# Reading a minibinder's interface with a PqqD family protein

The surface covered by this minibinder ran from the edge of a β-sheet, across a loop bearing both charged and oily side chains, and onto neighbouring helices rich in hydrophobic residues. It belonged to a PqqD family protein from the Bacteroidota/Chlorobiota group. The 80-residue binder met it with a short strand, two helices and their connecting loops.

Target sequence: MEMFKKKNIYEGLNLLDLKPVRTFEFVIQDDYKVTLLIPKFRDKILGKYLQPIIKKKFFKVKLDTLGSFVWLNCDGQTTVRELAEKLKKQFGDAAEPADERVARFIQQLYRGDCITFNI

Starting binder: DDDDEENAEIPVSPDNLGNLAKLMVKQVASILRKIKRHIKSPKLRKFLFDRFLAQQVKFLGGMMGDEEKVKSMILKKLAQ

Backbone model:
């Protein structure tokens, strides 16, 4: 009998010190906002049987100005703390409370498999 | 008509991911209907339906923080 445990390699780490890494393709639109290209079929079985009957490969998710800035800085070399600082500098009061908003958005992106982290 | 909901961009704000849920649910339901319509083998149809649904519930429910709510939204939309 095999037992798989999903390992939480981030347990005990402060989110603010993690460096998020994009995992999905994206395009930068004419208005400079990011559109995420999220594969509709993310395993071989679904792709094999469903791609022939579904013409478009991606769900397209367009991020607003703040979301686009955060996404573009998920380069594997910028901590969440640094990212929040960059957001404050770029957008001033419109970004506040930047630490909370960035951390919440990064957690949501991680839970949706849109990012991972360099440790 | 047939491709409009599948190709629609989903606008998202960091502060309002609820729009993602509403619009993604429509697209997921549309694909589930196509599975029911185009996959003829009852066993394969059920397998693909359940697998695709589970993947989208995990993905979207992870982002929204509530997988059961997301699953309920998809099934309700599918029933419409």
């Amino acid at each position: 009998m095999e037992m798989f445990k999903k390992k939480n390699i981030y347990e005990g780490l402060n989110l603010l010190d993690l460096k998020p890494v994009r995992t999905f393709e994206f395009v930068i639109q004419d208005d400079y906002k990011v559109t995420l290209l999220i594969p509709k079929f993310r395993d071989k079985i679904l792709g094999k049987y469903l791609q022939p009957i579904i013409k478009k490969k991606f769900f397209k998710v367009k991020l607003d100005t703040l979301g686009s800035f955060v996404w573009l800085n998920c380069d594997g070399q910028t901590t969440v703390r640094e990212l929040a600082e960059k957001l404050k500098k770029q957008f001033g009061d419109a970004a506040e409370p930047a630490d909370e908003r960035v951390a919440r958005f990064i957690q949501q992106l991680y839970r949706g498999d849109c990012i991972t982290f360099n440790i | 008509d047939d491709d409009d909901e599948e190709n629609a961009e989903i606008p998202v704000s960091p502060d309002n991911l609820g729009n993602l849920a509403k619009l993604m649910v429509k697209q997921v339901a549309s694909i589930l209907r196509k599975i029911k319509r185009h996959i003829k083998s009852p066993k394969l149809r059920k397998f693909l339906f359940d697998r695709f649904l589970a993947q989208q519930v995990k993905f979207l429910g992870g982002m929204m923080g509530d997988e059961e709510k997301v699953k309920s939204m998809i099934l309700k939309k599918l029933a419409q």

All structures and binding effects here were computed, not measured, and they may be mistaken. In each round, a script made one mutation in the working design, meaning the highest-ranked binder up to that point. Only a mutation that ranked higher was carried forward.

## Round 1: Glu9Arg

Binder Glu9, in the loop before the strand, hydrogen-bonded to the target's Gln29 and Thr35 and rested against its Lys60. Reversing the charge with Glu9Arg was predicted to be neutral. The arginine found no lasting partner, which suggested that the glutamate's bonds added little, perhaps because water could replace them.

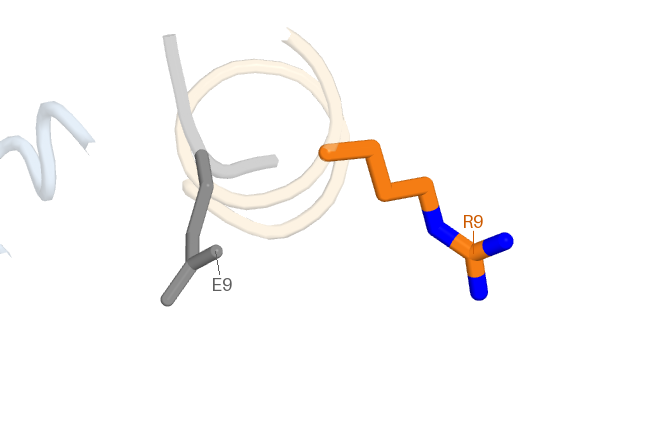
Glu9Arg, with the old binder overlaid on the new pose and no target residue near enough to draw; close-ups show old side chains in gray, new ones in orange and target residues in blue. Here and below, any dashes link polar atoms that lie close in one sampled model; the text follows the consensus of the predictions, so the two can differ.

## Round 2: Gln56Glu

In the binder's last helix, Gln56 made a hydrogen bond to the backbone of target Lys40. Gln56Glu was predicted to improve binding and joined the working design.

The glutamate formed a salt bridge with target Arg42 and lay against target Phe59, while binder Gln55 traded its bond to target Asp43 for one to the Lys40 backbone. A negative charge suited the nearby arginine, but the gain could equally have come from the new packing or the rearranged neighbours.

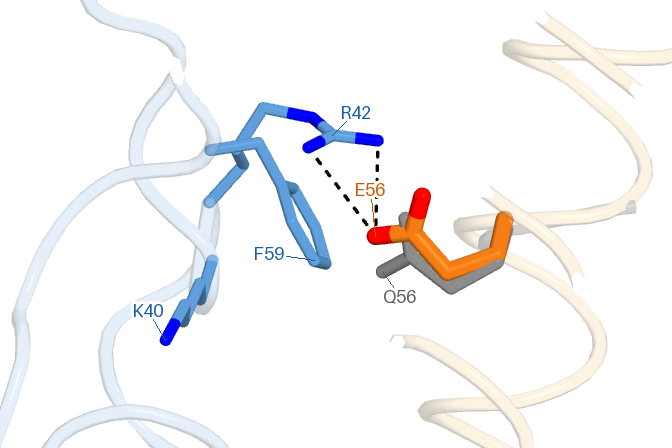
Gln56Glu with target Lys40, Arg42 and Phe59.

## Round 3: Arg51Tyr

Arg51, on the same binder helix, formed a salt bridge with target Asp43 and stretched along target Ile45 and Leu46. With Arg51Tyr the modelled interaction got weaker, so arginine stayed.

Tyrosine touched the same residues and hydrogen-bonded to Asp43, but it could not offer an opposite charge. That was the likeliest cause, although some distant contacts also disappeared, including binder Asn7 against target Lys56.

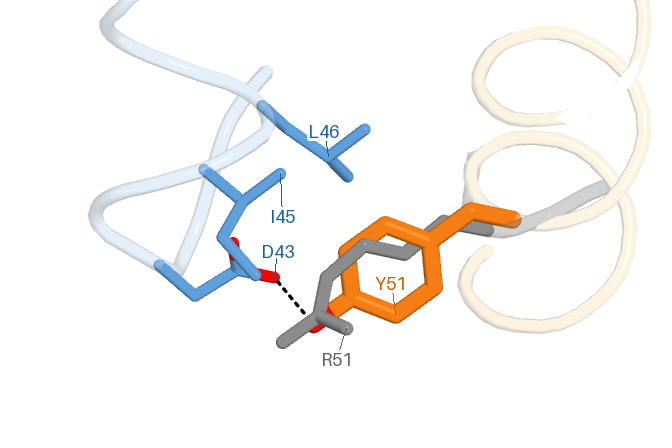
Arg51Tyr with target Asp43, Ile45 and Leu46.

## Round 4: Pro14Phe

Binder Pro14 sat in the loop after the strand, touching the target's Leu66, Gly67 and Phe105. Pro14Phe brought a predicted gain and was carried forward alongside Glu56.

Phenylalanine kept those contacts and reached further, to target Val70, Leu87, Arg101 and Val102. Its ring probably filled a largely hydrophobic pocket that proline had only covered. Position 14 also gained a backbone hydrogen bond to target Asp64, plausibly because phenylalanine has the amide hydrogen that proline lacks. Nearby, binder Leu17 picked up target Leu109.

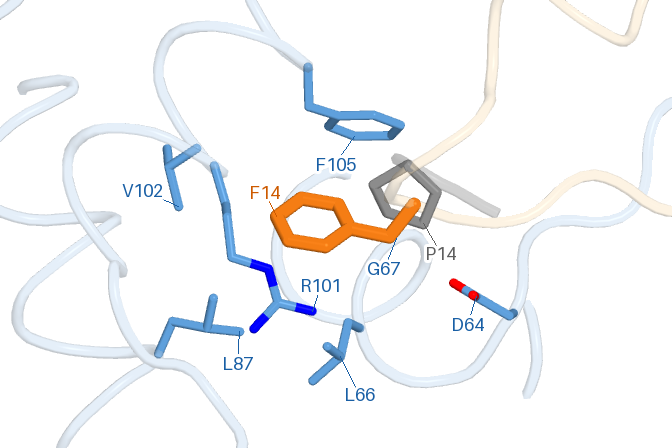
Pro14Phe with target Asp64, Leu66, Gly67, Leu87, Arg101, Val102 and Phe105.

## Round 5: Ile10Val

Ile10, in the binder's strand, paired backbone to backbone with target Lys60 and Lys62. Shortening it with Ile10Val left predicted binding about the same. The hydrogen bonds survived, as might be expected when one strand-friendly, β-branched residue replaces another.

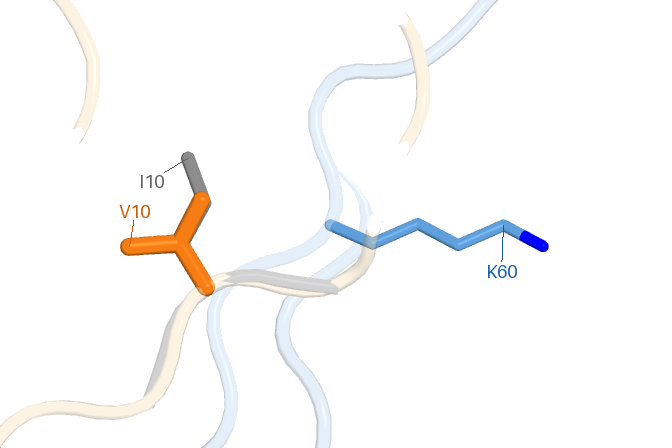
Ile10Val with target Lys60.

## Round 6: Asn16Gln

Asn16Gln lengthened a binder loop residue that had no persistent contact with the target. The mutant ranked level with the working design. Glutamine found no partner either, so the extra reach apparently had nothing to act on.

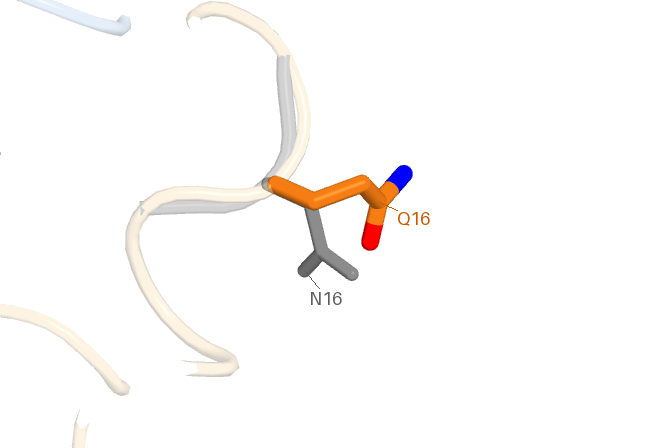
Asn16Gln, with no target residue near enough to draw.

## Round 7: Gln27Asn

From the binder's middle helix, Gln27 leaned on target Phe59. Gln27Asn made no appreciable difference to the modelled interaction. Asparagine still reached the ring, so the shorter side chain seemed sufficient, although binder Glu56 lost its own contact with it.

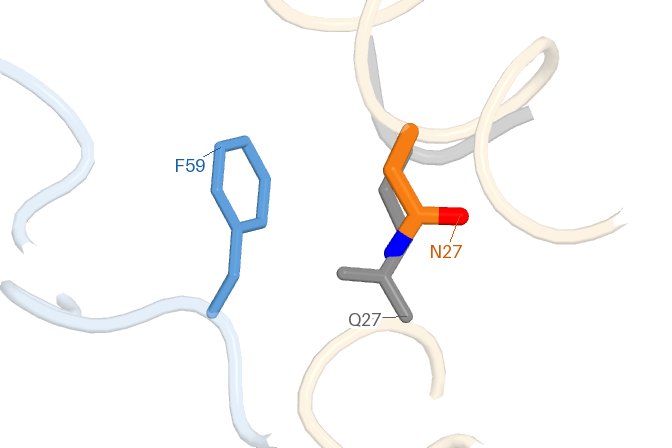
Gln27Asn with target Phe59.

## Round 8: Glu9Val

Binder Glu9 still hydrogen-bonded to target Gln29 and Thr35, and it now touched both Lys60 and Lys62 of the target. Glu9Val gave neither a predicted gain nor a loss. Valine retained only the Lys60 contact, another sign that those polar bonds were dispensable.

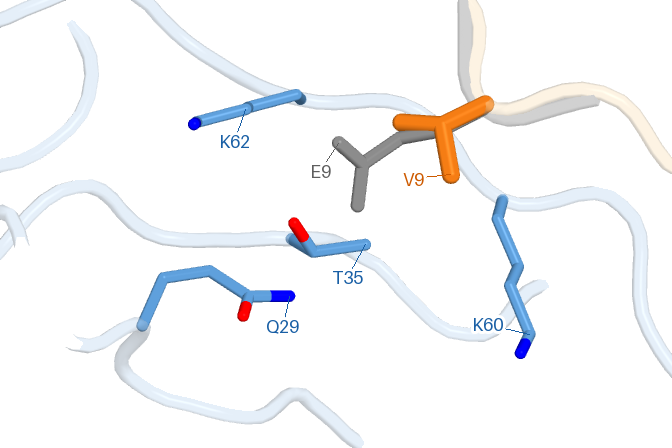
Glu9Val with target Gln29, Thr35, Lys60 and Lys62.

## Round 9: Glu56Met

Glu56Met removed the charge from the binder residue that paired with target Arg42 and touched target Phe59. The change was predicted to be neutral, and glutamate remained.

Methionine lost the salt bridge but stayed against the ring, while binder Ile39 and Phe52 gained contacts with target Ile53 and Leu50, respectively. Either the charge mattered little or hydrophobic contact made up for it.

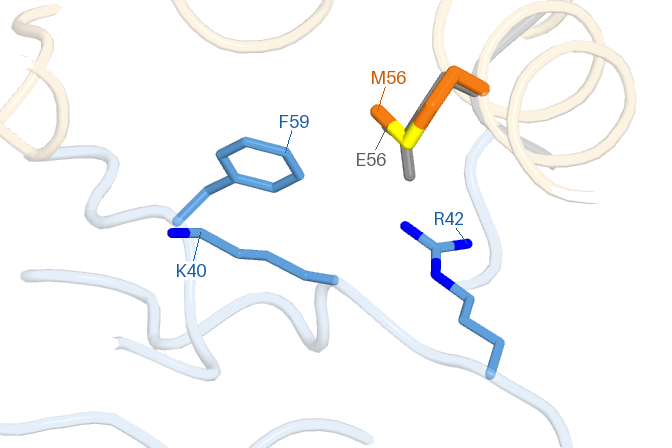
Glu56Met with target Lys40, Arg42 and Phe59.

## Round 10: Pro11Trp

Pro11, in the binder's strand, only grazed target Lys62. The much bulkier Pro11Trp variant ranked about the same. Tryptophan settled against the lysine, but binder Val12 lost touch with target Val61, so one contact may simply have replaced another.

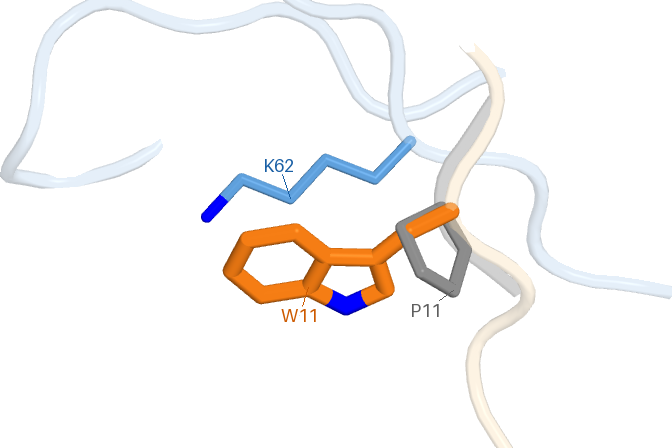
Pro11Trp with target Lys62.

## Round 11: Glu56Leu

Glu56Leu put a branched hydrophobic side chain in place of the binder glutamate beside target Arg42 and Phe59. Predicted binding held steady.

Like methionine, leucine touched Phe59 without a salt bridge. All three replacements for the original glutamine had reached that ring, hinting that packing mattered here, though the contacts alone could not settle the cause.

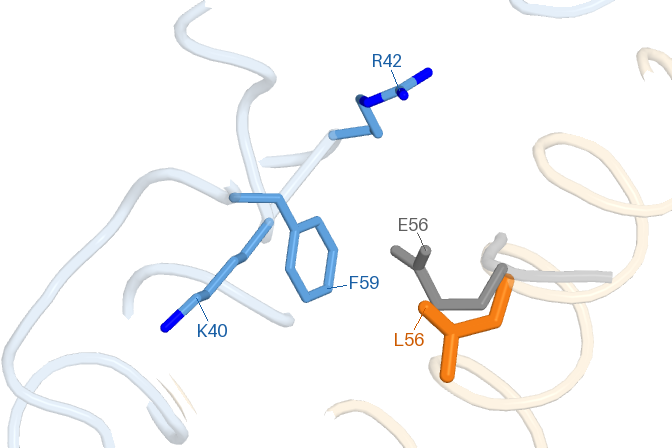
Glu56Leu with target Lys40, Arg42 and Phe59.

## Round 12: Glu9Trp

Glu9Trp placed a large aromatic residue where the binder's glutamate bonded to target Gln29 and Thr35, next to Lys60 and Lys62. The modelled interaction was essentially unchanged. Tryptophan lay against Thr35 and Lys60 without the hydrogen bonds. Having accepted positive, small and bulky replacements, this position appeared indifferent to side-chain chemistry.

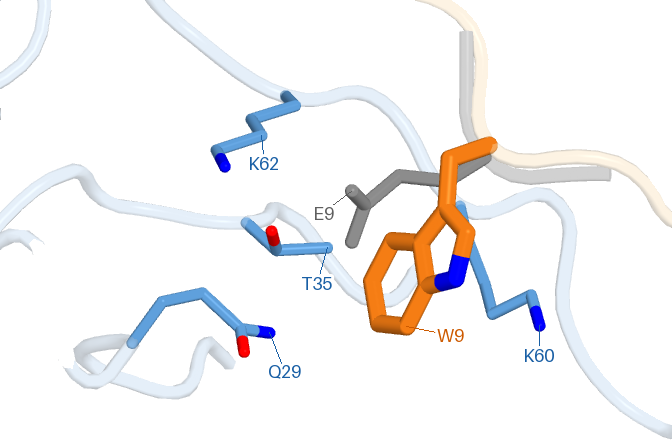
Glu9Trp with target Gln29, Thr35, Lys60 and Lys62.

## Round 13: Phe47Leu

Phe47, in the binder's last helix, rested on target Ile45. Phe47Leu had no clear effect on predicted binding. Leucine just brushed the isoleucine, suggesting that this contact carried little weight, although a new backbone bond between binder Gly62 and target Arg111 may have compensated.

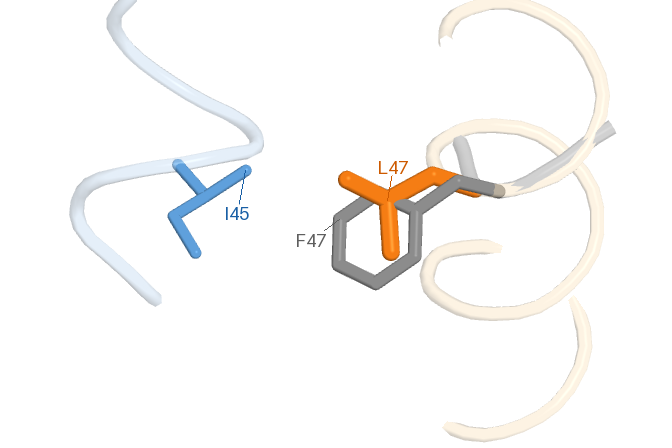
Phe47Leu with target Ile45.

## Round 14: Pro11Glu

Pro11Glu introduced a negative charge where the binder's proline skimmed target Lys62. It ranked neither higher nor lower. Glutamate touched the lysine without forming a salt bridge, and binder Val12 again lost target Val61. Placing opposite charges side by side was apparently not enough.

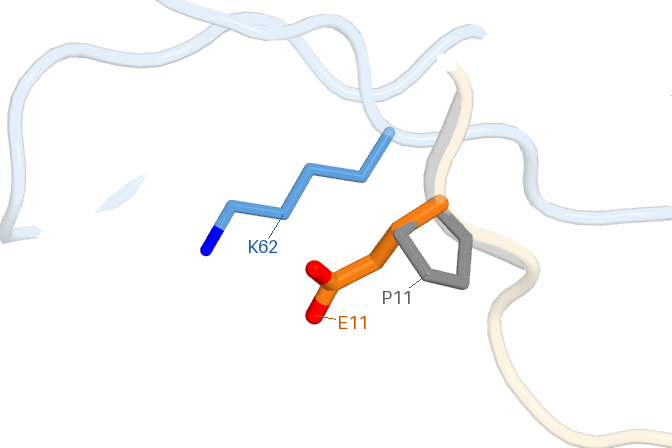
Pro11Glu with target Lys62.

## Round 15: Val28Leu

Val28, in the binder's middle helix, made only glancing contact with target Phe59. Val28Leu was predicted to be neutral. Leucine reached the ring properly, but binder Gln27 and Glu56 no longer did, as though these side chains were competing for the same surface.

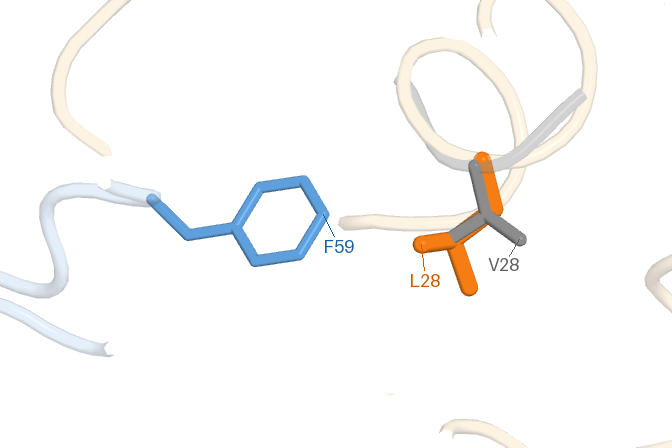
Val28Leu with target Phe59.

## Round 16: Met63Leu

Binder Met63, in the last helix, lay over target Gly112 and made a backbone hydrogen bond to target Gln108. After Met63Leu, the modelled interaction was about as strong as before. Leucine preserved both contacts, so methionine's sulfur and flexibility seemed unnecessary.

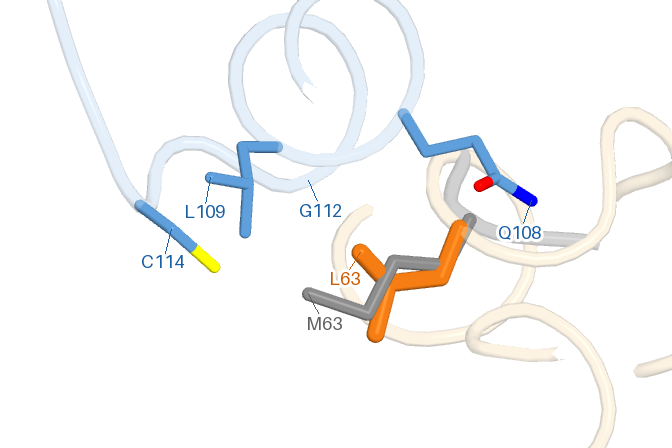
Met63Leu with target Gln108, Leu109, Gly112 and Cys114.

## Round 17: Leu48Met

Leu48, also in the binder's last helix, nestled against target Tyr49 and Leu50. Leu48Met did not move the ranking appreciably. Methionine met the same residues, suggesting that this oily patch accepted either shape.

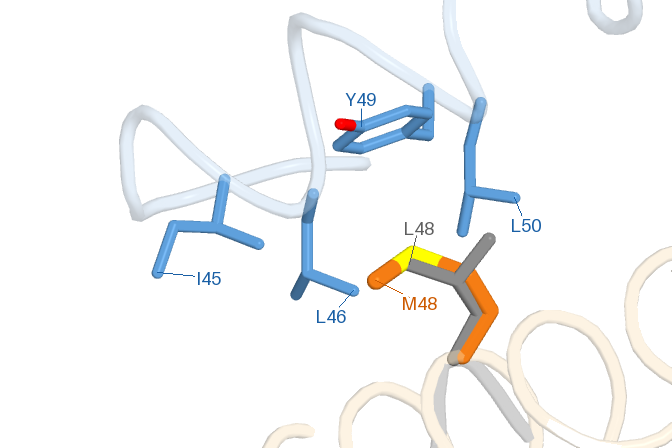
Leu48Met with target Ile45, Leu46, Tyr49 and Leu50.

## Round 18: Leu20Ile

Leu20 pointed from the binder's middle helix toward target Val61. Swapping it for its isomer, Leu20Ile, left predicted binding much as it was. Isoleucine kept the contact, probably because it supplied similar hydrophobic bulk, and small packing additions elsewhere did not register as a gain.

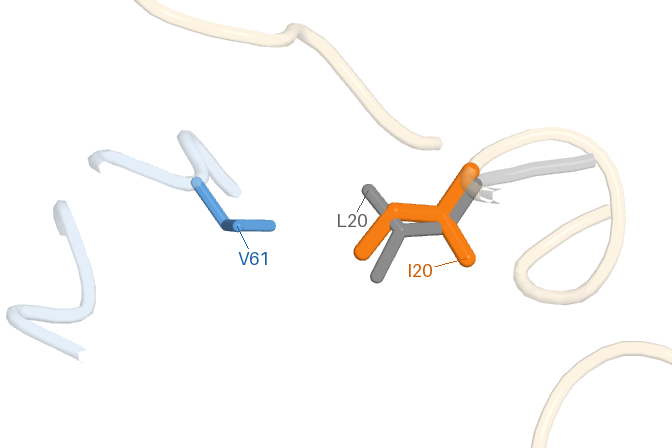
Leu20Ile with target Val61.

## The final design

The best design overall carried Gln56Glu and Pro14Phe. It ranked far higher than the starting binder, and its interface was predicted with confidence.

Final binder: DDDDEENAEIPVSFDNLGNLAKLMVKQVASILRKIKRHIKSPKLRKFLFDRFLAQEVKFLGGMMGDEEKVKSMILKKLAQ

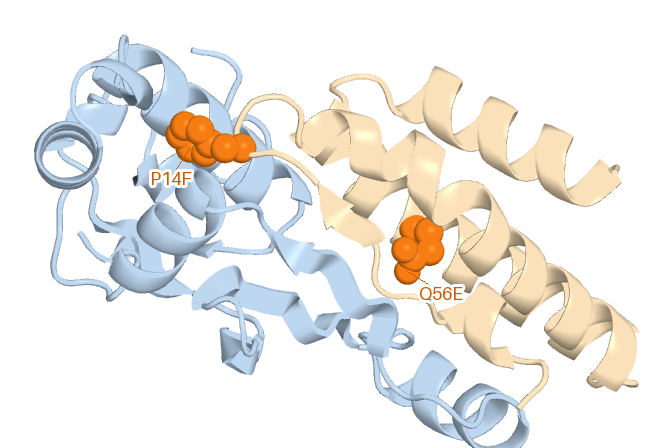
The final complex, with the target in pale blue, the binder in pale orange and the side chains changed by Pro14Phe and Gln56Glu as orange spheres.

## What this target wants from a binder

The predictions favored a large hydrophobic side chain at binder position 14, where phenylalanine filled the pocket around target Leu66, Val70, Leu87, Val102 and Phe105. At position 51 they favored arginine, paired with target Asp43. At position 56, beside target Arg42 and Phe59, glutamate outranked glutamine, and methionine and leucine did about as well as glutamate.

These sites sat within a broader modelled interface. Binder residues 10 and 12 paired through their backbones with the target's strand edge, from Lys60 to Asp64. Hydrophobic binder residues at 20, 48 and 63 covered target Val61, the Tyr49–Leu50 patch and Gly112, and each tolerated a similar replacement. Binder Asp15 formed salt bridges with target Arg101 and Arg104, while binder Ile31, Phe52 and Phe59 supplied further packing, though none of these was tested.

The predictions argued against leaving proline at binder position 14 or exchanging the charge of Arg51 for tyrosine's ring. They also offered little reward for changes at binder positions 9, 11 and 16, or for crowding more bulk around target Phe59 from position 28.